# Fitting an antibody to an acidic helix

How can a binder grip a helix crowded with carboxylates? Burying these charged groups strips them of water, a cost that salt bridges or hydrogen bonds must repay, while the nonpolar patches beside them need a close fit. Here the helix belongs to a DUF1707 SHOCT-like domain-containing protein from Brevibacterium, and the binder is an antibody Fv.

Target: MNHSDDPVVRIRIGHAECEAVIDTLRDAAADGRLTLDELDERIGCAAEARVFGDVDALVADLPVRRPSDQLRPLSAPH

Starting design: VH: EVQLQQSGPELVKPGASVKISCKASGYDFTKRYINWVKQSHGKSLEWIGNIDPEDGDTSYNQKFKGKATLTVDKSSTTAYMELRSLTSEDSAVYYCTRSGKYPRRFNYWGQGTTLTVSS VL: DIVMTQSHKFMSTSVGDRVSITCKASQDVSIKLAWYQQKPGQSPKLLIYSAKYRKTGVPDRFTGSGSGTDFTFTISSVQAEDLAVYYCQQSDSTPFTFGGGTKLEIK

Co-folded model of the target and the binder:
């Protein structure tokens, strides 16, 4: 259910979501999943992100839950 | 380690052309833009333009259209800037510098190429 | 073109002092502002991007703040090796433009 027309990805992020993504990216670099060059590039993208879709893309190749998934209930209504 | 290695200093006469090279290493050359920046003595830094090494697409500062031409050779991971119809006002240090495609910040710089245009 | 203005061309300070360098954009650039250090005889080096984020490896004494049109770069405790010219640069729109630079002199 993770298509470009999913309304959750258009919900705006705040400072808390931005900093959480940056922490996730730093952890990935510490684990050797990102080079320092890749880390700096992705932090710059996160700093300028406006919606969950922007930050979901920054962790798409990492073994972490997407930021937008925090907005979805575990048992979605019909 | 990301490195940008530029060709050596140039001393040329007015009216000539020059081609400055920038050899990139330590990253996927096609994934980042190469930008060019002019630094004149006693003046600030001026962005000349950039090039996407993937497809050769360029963007120029209007001040440098007709003066500068940017190209790349993917097989040698080298970017080039040609400056034509040189005058003394073109005397400067020229840098190649790398940016991401978004956002645009210049995170690695070549060592600079000094161009002197003298009669 | 967006004009970037650094009001002080020169600043003199002593080791251990706190110094702040300002940069003003002629129009709103959001947080799309970077700070560069250029030591004598060297290429510029990126220190701060997106107004406040340090590039990996940059000491934490270097900080940035601001948004919109007014930006500040601060060195919390100046070291002798901080002798350099400091430039701001906006990346909101082309042509990307730089401030005139502020030369920091260390006594």
């Amino acid at each position: 259910m993770n298509h470009s027309d999913d309304p959750v990805v258009r919900i705006r992020i705040g400072h808390a979501e931005c900093e959480a993504v940056i922490d996730t990216l730093r952890d990935a670099a510490a684990d050797g999943r990102l080079t320092l060059d890749e880390l700096d590039e992705r932090i710059g993208c996160a700093a300028e992100a406006r919606v969950f879709g922007d930050v979901d893309a920054l962790v798409a190749d990492l073994p972490v839950r997407r930021p937008s998934d925090q907005l979805r209930p575990l048992s979605a209504p019909h | 380690e990301v490195q940008l290695q530029q060709s050596g200093p140039e001393l040329v006469k007015p009216g000539a052309s020059v081609k400055i090279s920038c050899k990139a290493s330590g990253y996927d050359f096609t994934k980042r833009y190469i930008n060019w920046v002019k630094q004149s003595h006693g003046k600030s830094l001026e962005w000349i333009g950039n090039i996407d090494p993937e497809d050769g697409d360029t963007s120029y500062n209007q001040k440098f259209k007709g003066k500068a031409t940017l190209t790349v050779d993917k097989s040698s991971t080298t970017a080039y800037m040609e400056l034509r119809s040189l005058t003394s006002e073109d005397s400067a240090v020229y840098y190649c510098t790398r940016s991401g495609k978004y956002p645009r910040r210049f995170n690695y710089w070549g060592q600079g190429t000094t161009l002197t245009v003298s009669s | 073109d967006i004009v970037m203005t650094q009001s002080h061309k020169f600043m003199s300070t002593s080791v251990g002092d706190r110094v702040s360098i300002t940069c003003k954009a002629s129009q709103d650039v959001s947080i799309k502002l970077a700070w560069y250090q250029q030591k004598p005889g060297q290429s510029p080096k990126l220190l701060i991007y997106s107004a406040k984020y340090r590039k990996t490896g940059v000491p934490d004494r270097f900080t940035g703040s601001g948004s919109g049109t007014d930006f500040t770069f601060t060195i919390s405790s100046v070291q002798a090796e901080d002798l350099a010219v400091y430039y701001c640069q906006q990346s909101d729109s082309t042509p990307f433009t730089f401030g005139g630079g502020t030369k920091l002199e260390i006594k």

All structures and binding changes here are computed, and none has been confirmed by measurement. Numbering runs sequentially along each chain. Binder residues carry VH or VL; all others are the target's.

At the start, VH Arg32 and VH Arg98 form salt bridges with Asp37, and VH Arg105 with Glu41. VL Thr56 and VL Ser50 hydrogen-bond to Asp40 and Glu48 respectively, while VL Tyr49 and VL Tyr53 cover a patch formed by Ile22, Ile43, Gly44 and Ala47. Each mutant is made from, and compared with, the best design so far.

## The acidic face and the nonpolar patch

Q: Are VH R98M, VH Y108I and VL K32L worth making?

A: Probably not; binding is predicted to fall sharply. The mutant has no reliable modelled placement. Originally VH Arg98 pairs with Asp37, VH Tyr108 grazes it, and VL Lys32 rests against Glu48. Removing two positive charges from beside these acids is a plausible cause.

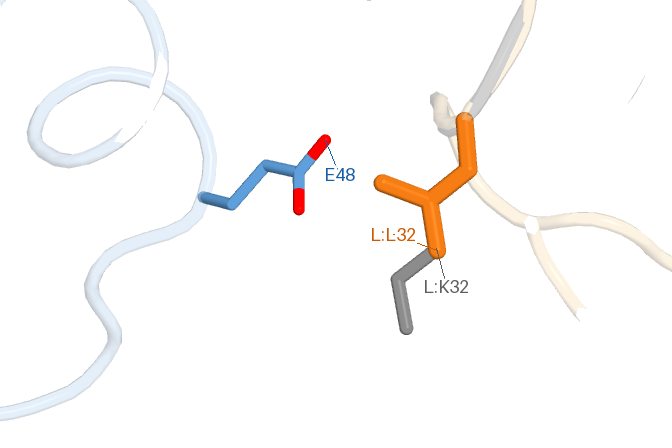
VL K32L near Glu48, with the mutant laid onto the earlier pose; the old side chain is gray, the new one orange and target residues blue. Throughout, dashed lines are the polar contacts of just the one model drawn; the description keeps to bonds found in a majority of the models.

Q: Is predicted binding lower or higher after VH P103L, VH Y108N, VL Y49T and VL Y53M?

A: Much lower, and the complex cannot be modelled with confidence. Both aromatic rings over Ile43 go, as does the CDR-H3 proline lying against Gly44, Cys45 and Glu48. Poorer packing is a likely explanation, though no mutation can be singled out.

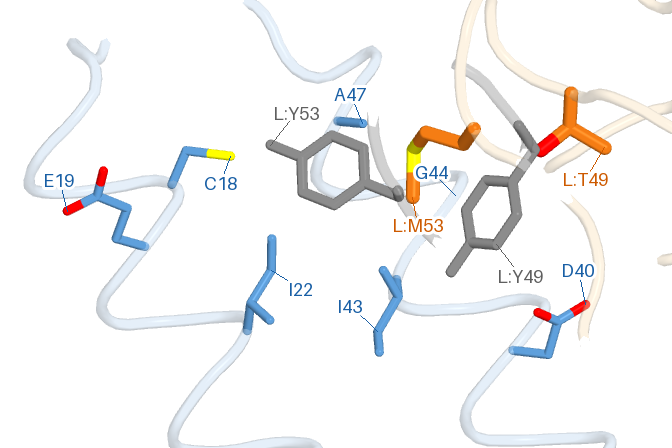
VL Y53M and VL Y49T with Glu19, Ile22, Ile43 and Gly44.

Q: Which direction does predicted binding move with VH G100A, VL I31M, VL Y49D and VL T56V?

A: Steeply downward, leaving the binding geometry uncertain. Aspartate replaces a framework ring that covers Ile43 and Gly44, and valine lacks the hydroxyl that VL Thr56 offers Asp40. Either could hurt, as could the changes beside Glu41 and Ala47.

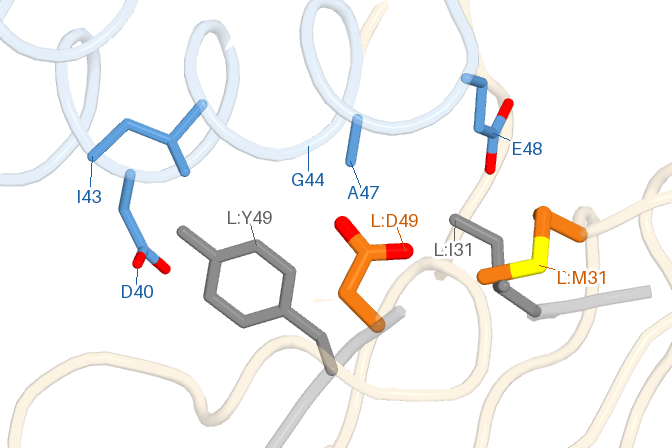
VL Y49D and VL I31M with Asp40, Ile43, Gly44 and Ala47.

Q: Is binding lost with VL T56K?

A: Yes, a large decline is predicted, with no dependable pose. This CDR-L2 threonine sits against Leu36 and hydrogen-bonds to Asp40 through both backbone and side chain. A long lysine presumably cannot reproduce that close fit, despite its complementary charge.

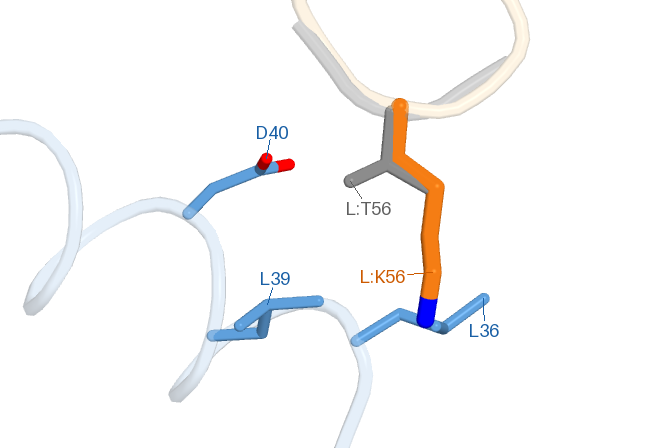
VL T56K with Leu36, Leu39 and Asp40, the mutant laid onto the earlier pose.

Q: True or false: VH R105K, VL I31L and VL Y53F would impair recognition?

A: True; predicted recognition suffers badly, and no convincing complex emerges. The swaps look conservative, but phenylalanine cannot keep the hydrogen bond from VL Tyr53 to Glu19. Leucine also changes the shape facing Ala47 and Glu48, and lysine replaces the arginine linking Glu41 and the Asp40 backbone.

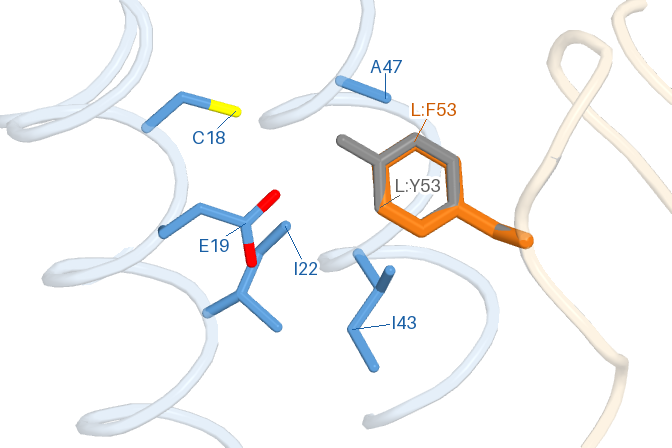
VL Y53F with Glu19, Ile22, Ile43 and Ala47, the mutant laid onto the earlier pose.

## Around Glu41 and Glu48

Q: Are VH R32K, VH R105H and VH N107D worth making?

A: Not for binding; little change is expected. VH Lys32 pairs with Glu41 instead of Asp37, VH His105 makes no lasting contact, and VH Asp107 brings negative charge near Asp37. New links from VL Tyr49 to Asp40 and VL Lys52 to Glu19 may offset the costs.

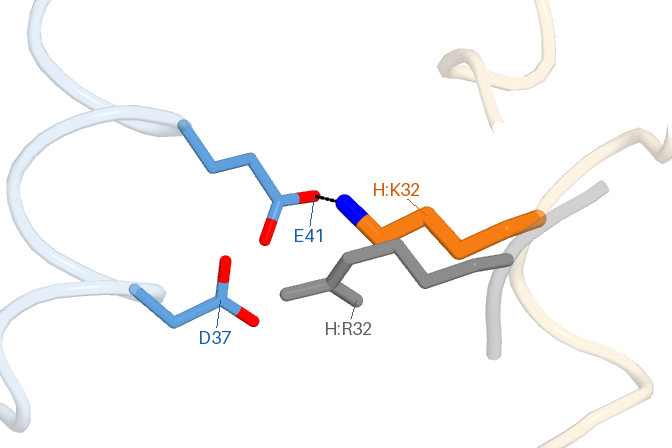
VH R32K with Asp37 and Glu41.

Q: Is predicted binding lower or higher after VL S50H?

A: Far lower, with no trustworthy placement. The small CDR-L2 serine hydrogen-bonds to Glu48. A histidine ring may be hard to accommodate among these particular neighbours, though no modelled contacts confirm that.

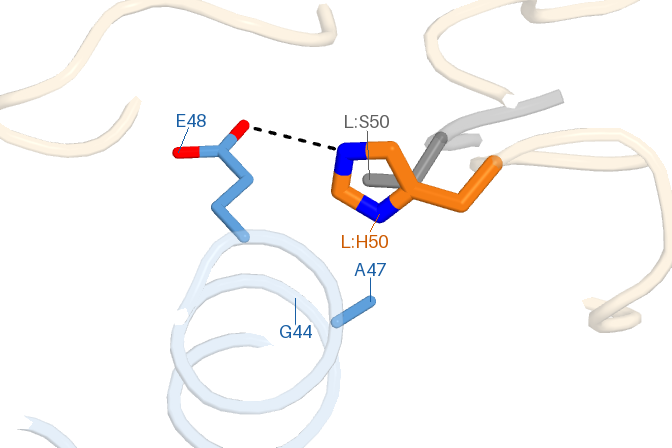
VL S50H with Gly44, Ala47 and Glu48.

Q: Which direction does predicted binding move with VH P103A, VL Y49K and VL K55R?

A: Strongly downward, and the pose is unresolved. VL Lys55 only brushes Asp40, whereas the proline and tyrosine both lie against Gly44. Disturbing that packing may be responsible, since a lysine is a poor substitute for a flat ring.

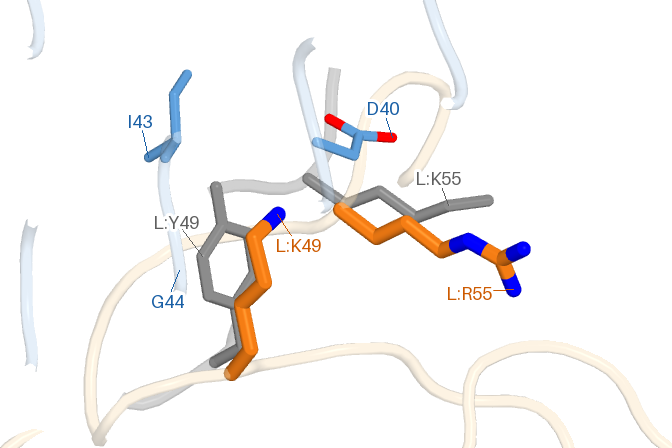
VL Y49K and VL K55R with Asp40, Ile43 and Gly44.

Q: Is binding lost with VH Y102M, VH R105N, VH N107Y and VL S50H?

A: No, it is predicted to be preserved. VL His50 now fits against Gly44, Ala47 and Glu48 and keeps the hydrogen bond, so its effect depends on its surroundings. VH Met102 meets Glu48 and VH Tyr107 meets Asp40. VH Asn105 lets go of the target, while VH Arg32 and VH Arg104 gain salt bridges to Glu41 and Glu48. The starting design remains the best so far.

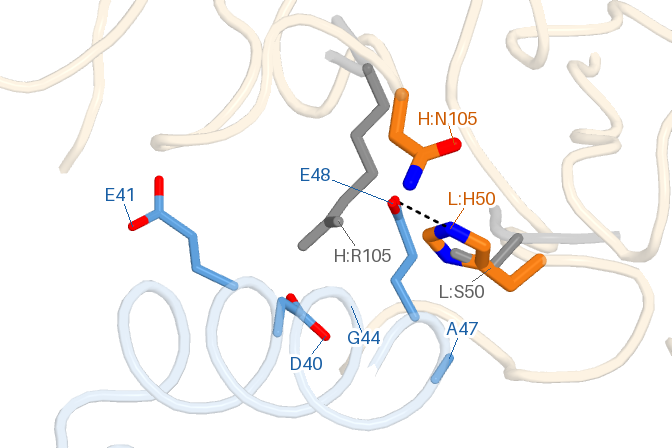
VL S50H and VH R105N with Asp40, Glu41, Gly44 and Glu48.

Q: True or false: VH R105L would impair recognition?

A: False; recognition is predicted to improve, and this becomes the best design so far. The CDR-H3 arginine's bonds to Glu41 and the Asp40 backbone disappear, and leucine only skims those residues. VH Arg32 and VH Arg98, however, both gain salt bridges to Glu41. Vacating the site may let them in, but histidine and asparagine gave no net gain in their combinations, so leucine's shape or nonpolar character may also matter.

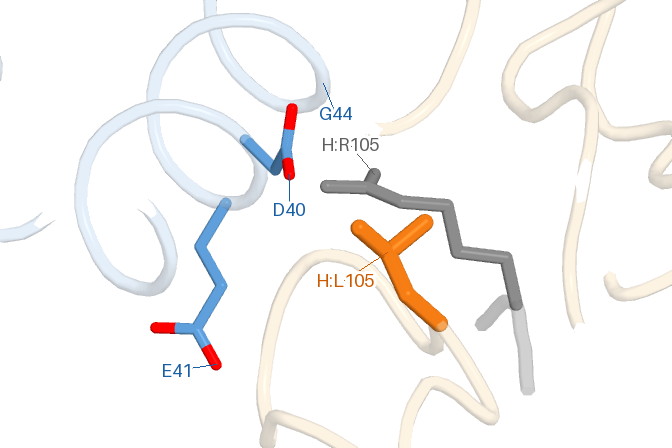
VH R105L with Asp40, Glu41 and Gly44.

## CDR-H1, CDR-H3 and the VL tyrosine at 53

Q: Are VH R32Y, VH D55N and VL Y53I worth making?

A: Probably not; a large drop in binding is predicted. VH Tyr32 trades a salt bridge to Glu41 for a hydrogen bond, and VH residue 55 stays clear of the target. VL Ile53 keeps Ile43 but loses Ile22 and Ala47, making reduced coverage of the nonpolar patch the leading suspect.

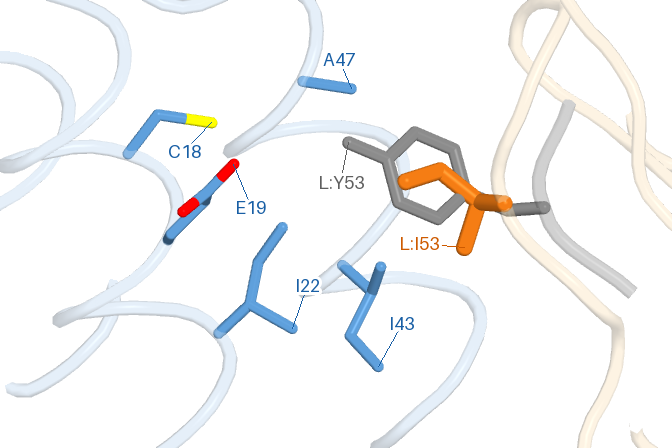
VL Y53I with Ile22, Ile43 and Ala47.

Q: Is predicted binding lower or higher after VH R32Y, VH G100D and VH Y102K?

A: Higher, and all three are carried forward. VH Tyr32 again lies against Glu41 and hydrogen-bonds to it, this time with VL Tyr53 intact. VH Lys102 packs against Cys45, and VH Tyr108 gains a hydrogen bond to Asp37. VH Asp100 adds contact with Glu41 but also a like charge, so the contacts only partly explain the gain.

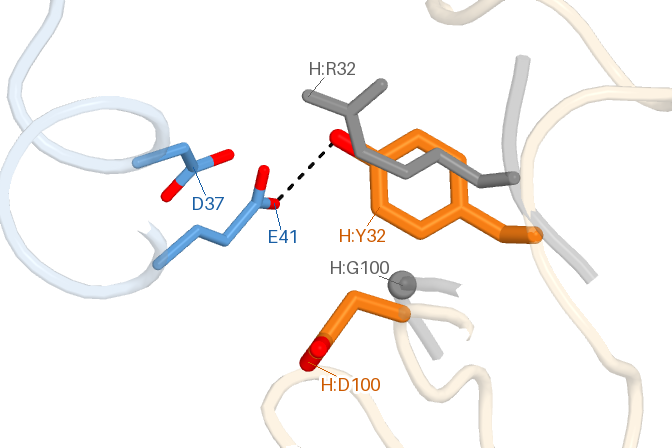
VH R32Y and VH G100D with Asp37 and Glu41.

Q: Which direction does predicted binding move with VH Y32L, VH D100S and VL Y53W?

A: Downward. VH Leu32 cannot hydrogen-bond to Glu41 and hardly reaches it. VL Trp53 retains Ile22 and Ile43 but gives up Ala47 and the bond to Glu19. VH Ser100 removes the like charge while still touching Glu41, but any relief seems outweighed by losing the two tyrosines.

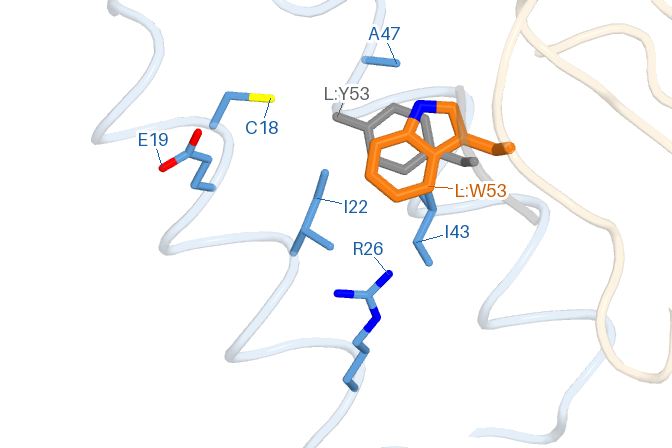
VL Y53W with Glu19, Ile22, Ile43 and Ala47.

## The CDR-H3 tip and its VL neighbours

Q: Is binding lost with VH P103S?

A: No, predicted binding holds about level, and the mutation is not kept. Serine sits against Glu41 and Gly44 as proline does, suggesting that the ring is dispensable here. VH Arg104 gains a salt bridge to Glu48, while VH Lys102 leaves Cys45.

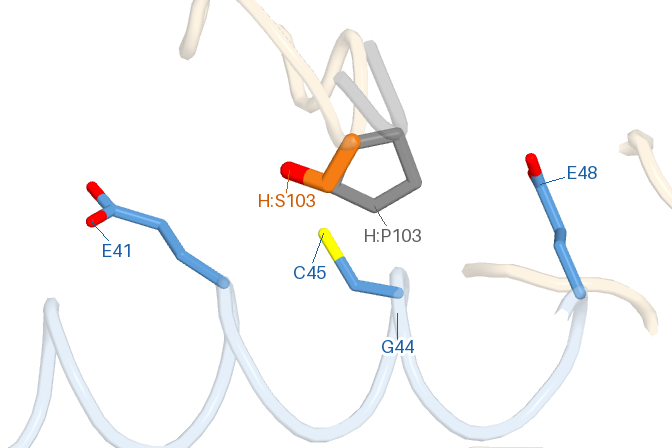
VH P103S with Glu41, Gly44, Cys45 and Glu48.

Q: True or false: VH P103S, VH Y108N, VL K55R and VL S91T would impair recognition?

A: False; better recognition is predicted, making this the best design so far. VL Arg55 forms a salt bridge with Asp37, where the lysine merely grazed Asp40. VH Asn108 gives up the tyrosine's hold on Asp37, perhaps making room. VH Ser103 keeps its packing, VH Arg104 again pairs with Glu48, and VL Thr91 makes no steady contact. Since the serine alone was neutral, the other mutations probably contribute. VL K55R and VH Y108N each appeared in a much poorer mutant, so context matters.

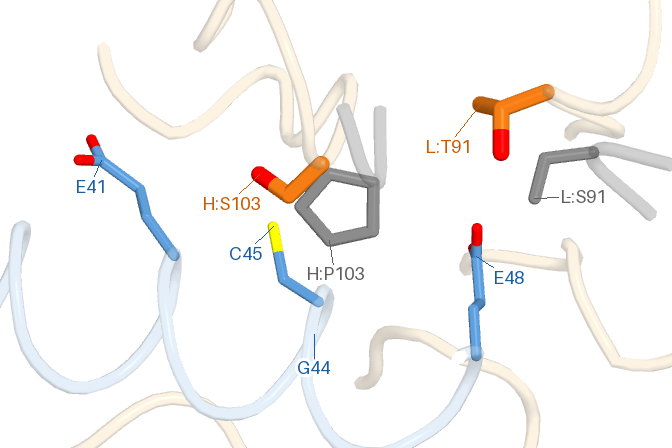
VH P103S and VL S91T with Glu41, Gly44, Cys45 and Glu48.

Q: Are VH K31T, VH S103G, VH N108R and VL R55S worth making?

A: Probably not; predicted binding falls a long way. VH Arg108 takes over the Asp37 salt bridge from VL residue 55, and VH residue 31 remains out of contact. VH Gly103 and VH Asp100 lose touch with the helix, while VH Arg104 settles against Gly44, Cys45 and Glu48. This suggests a rearranged loop, for which the replacement salt bridge does not compensate.

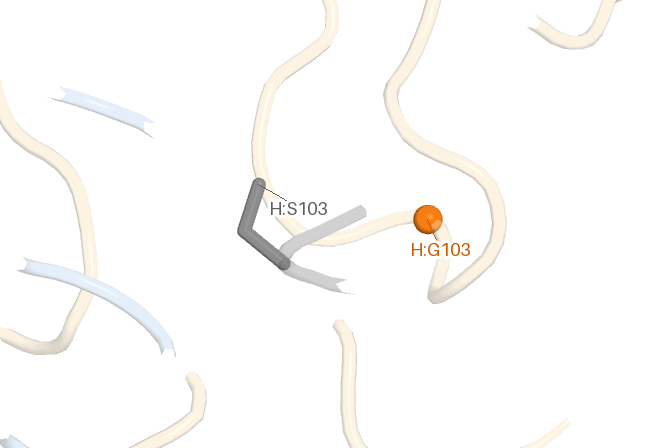
VH S103G, with the old binder laid onto the new pose and no target residue close enough to be drawn.

Q: Is predicted binding lower or higher after VH S103W, VL I31A and VL T56L?

A: Considerably lower, with no credible arrangement of the partners. Tryptophan may be too bulky where serine meets Glu41 and Gly44. Alanine offers less surface to Ala47 and Glu48, and leucine cannot make threonine's side-chain hydrogen bond to Asp40.

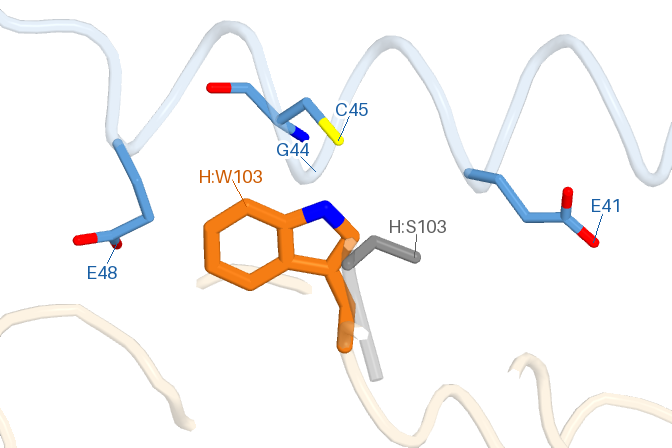
VH S103W with Glu41, Gly44, Cys45 and Glu48.

Q: Which direction does predicted binding move with VH Y32H, VH R98Y, VH R104N and VL Y49M?

A: Sharply downward, and the position on the target is undetermined. The two arginines supplied salt bridges to Asp37, Glu41 and Glu48, and the tyrosines supplied hydrogen bonds to Glu41 and Asp40. Disturbing so many anchors together probably accounts for the fall.

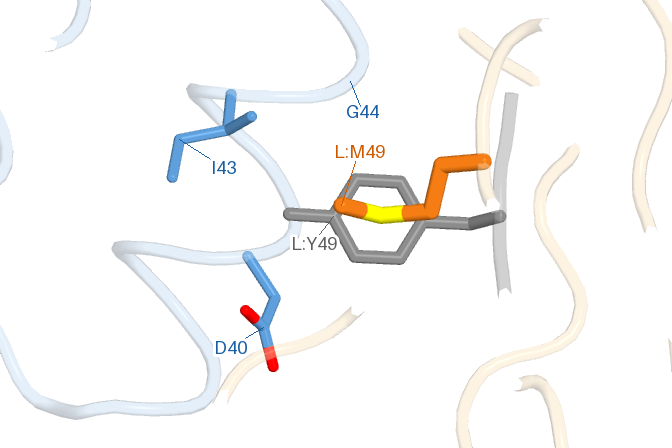
VL Y49M with Asp40, Ile43 and Gly44.

## What this target wants

The best design overall carries VH R32Y, G100D, Y102K, P103S, R105L and Y108N, with VL K55R and S91T. It is predicted to bind far better than the start, though its modelled interface is only moderately certain.

Final design: VH: EVQLQQSGPELVKPGASVKISCKASGYDFTKYYINWVKQSHGKSLEWIGNIDPEDGDTSYNQKFKGKATLTVDKSSTTAYMELRSLTSEDSAVYYCTRSDKKSRLFNNWGQGTTLTVSS VL: DIVMTQSHKFMSTSVGDRVSITCKASQDVSIKLAWYQQKPGQSPKLLIYSAKYRRTGVPDRFTGSGSGTDFTFTISSVQAEDLAVYYCQQTDSTPFTFGGGTKLEIK

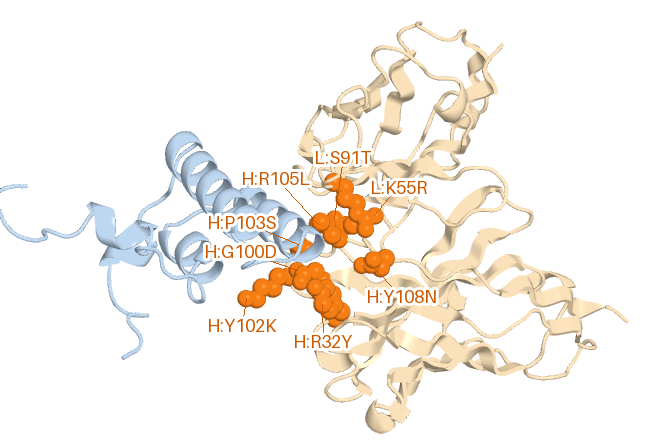
The whole final complex, with the target pale blue, the binder pale orange and side chains that differ from the start as orange spheres.

The predictions favor well-placed positive charges: VH Arg98 for Asp37 and Glu41, VL Arg55 for Asp37, and VH Arg104 for Glu48. They also favor neutral hydrogen-bonding partners, with VH Tyr32 and VH Asn107 at Glu41, and VL Tyr49 and VL Thr56 at Asp40. Charge alone is not enough: leucine beats arginine at VH 105, and lysine does much worse than threonine at VL 56.

For packing, they favor tyrosines at VL 49 and 53 over the Ile43 patch, isoleucine at VL 31 against Ala47 and Glu48, and a compact serine or proline at VH 103 facing Gly44. Replacing those tyrosines, VL Ile31 or VL Thr56 is best avoided, as are bulk or glycine at VH 103, removal of VH Arg98, and histidine at VL 50 on its own. Most of these cautions come from combined mutations, so each position's share remains an inference.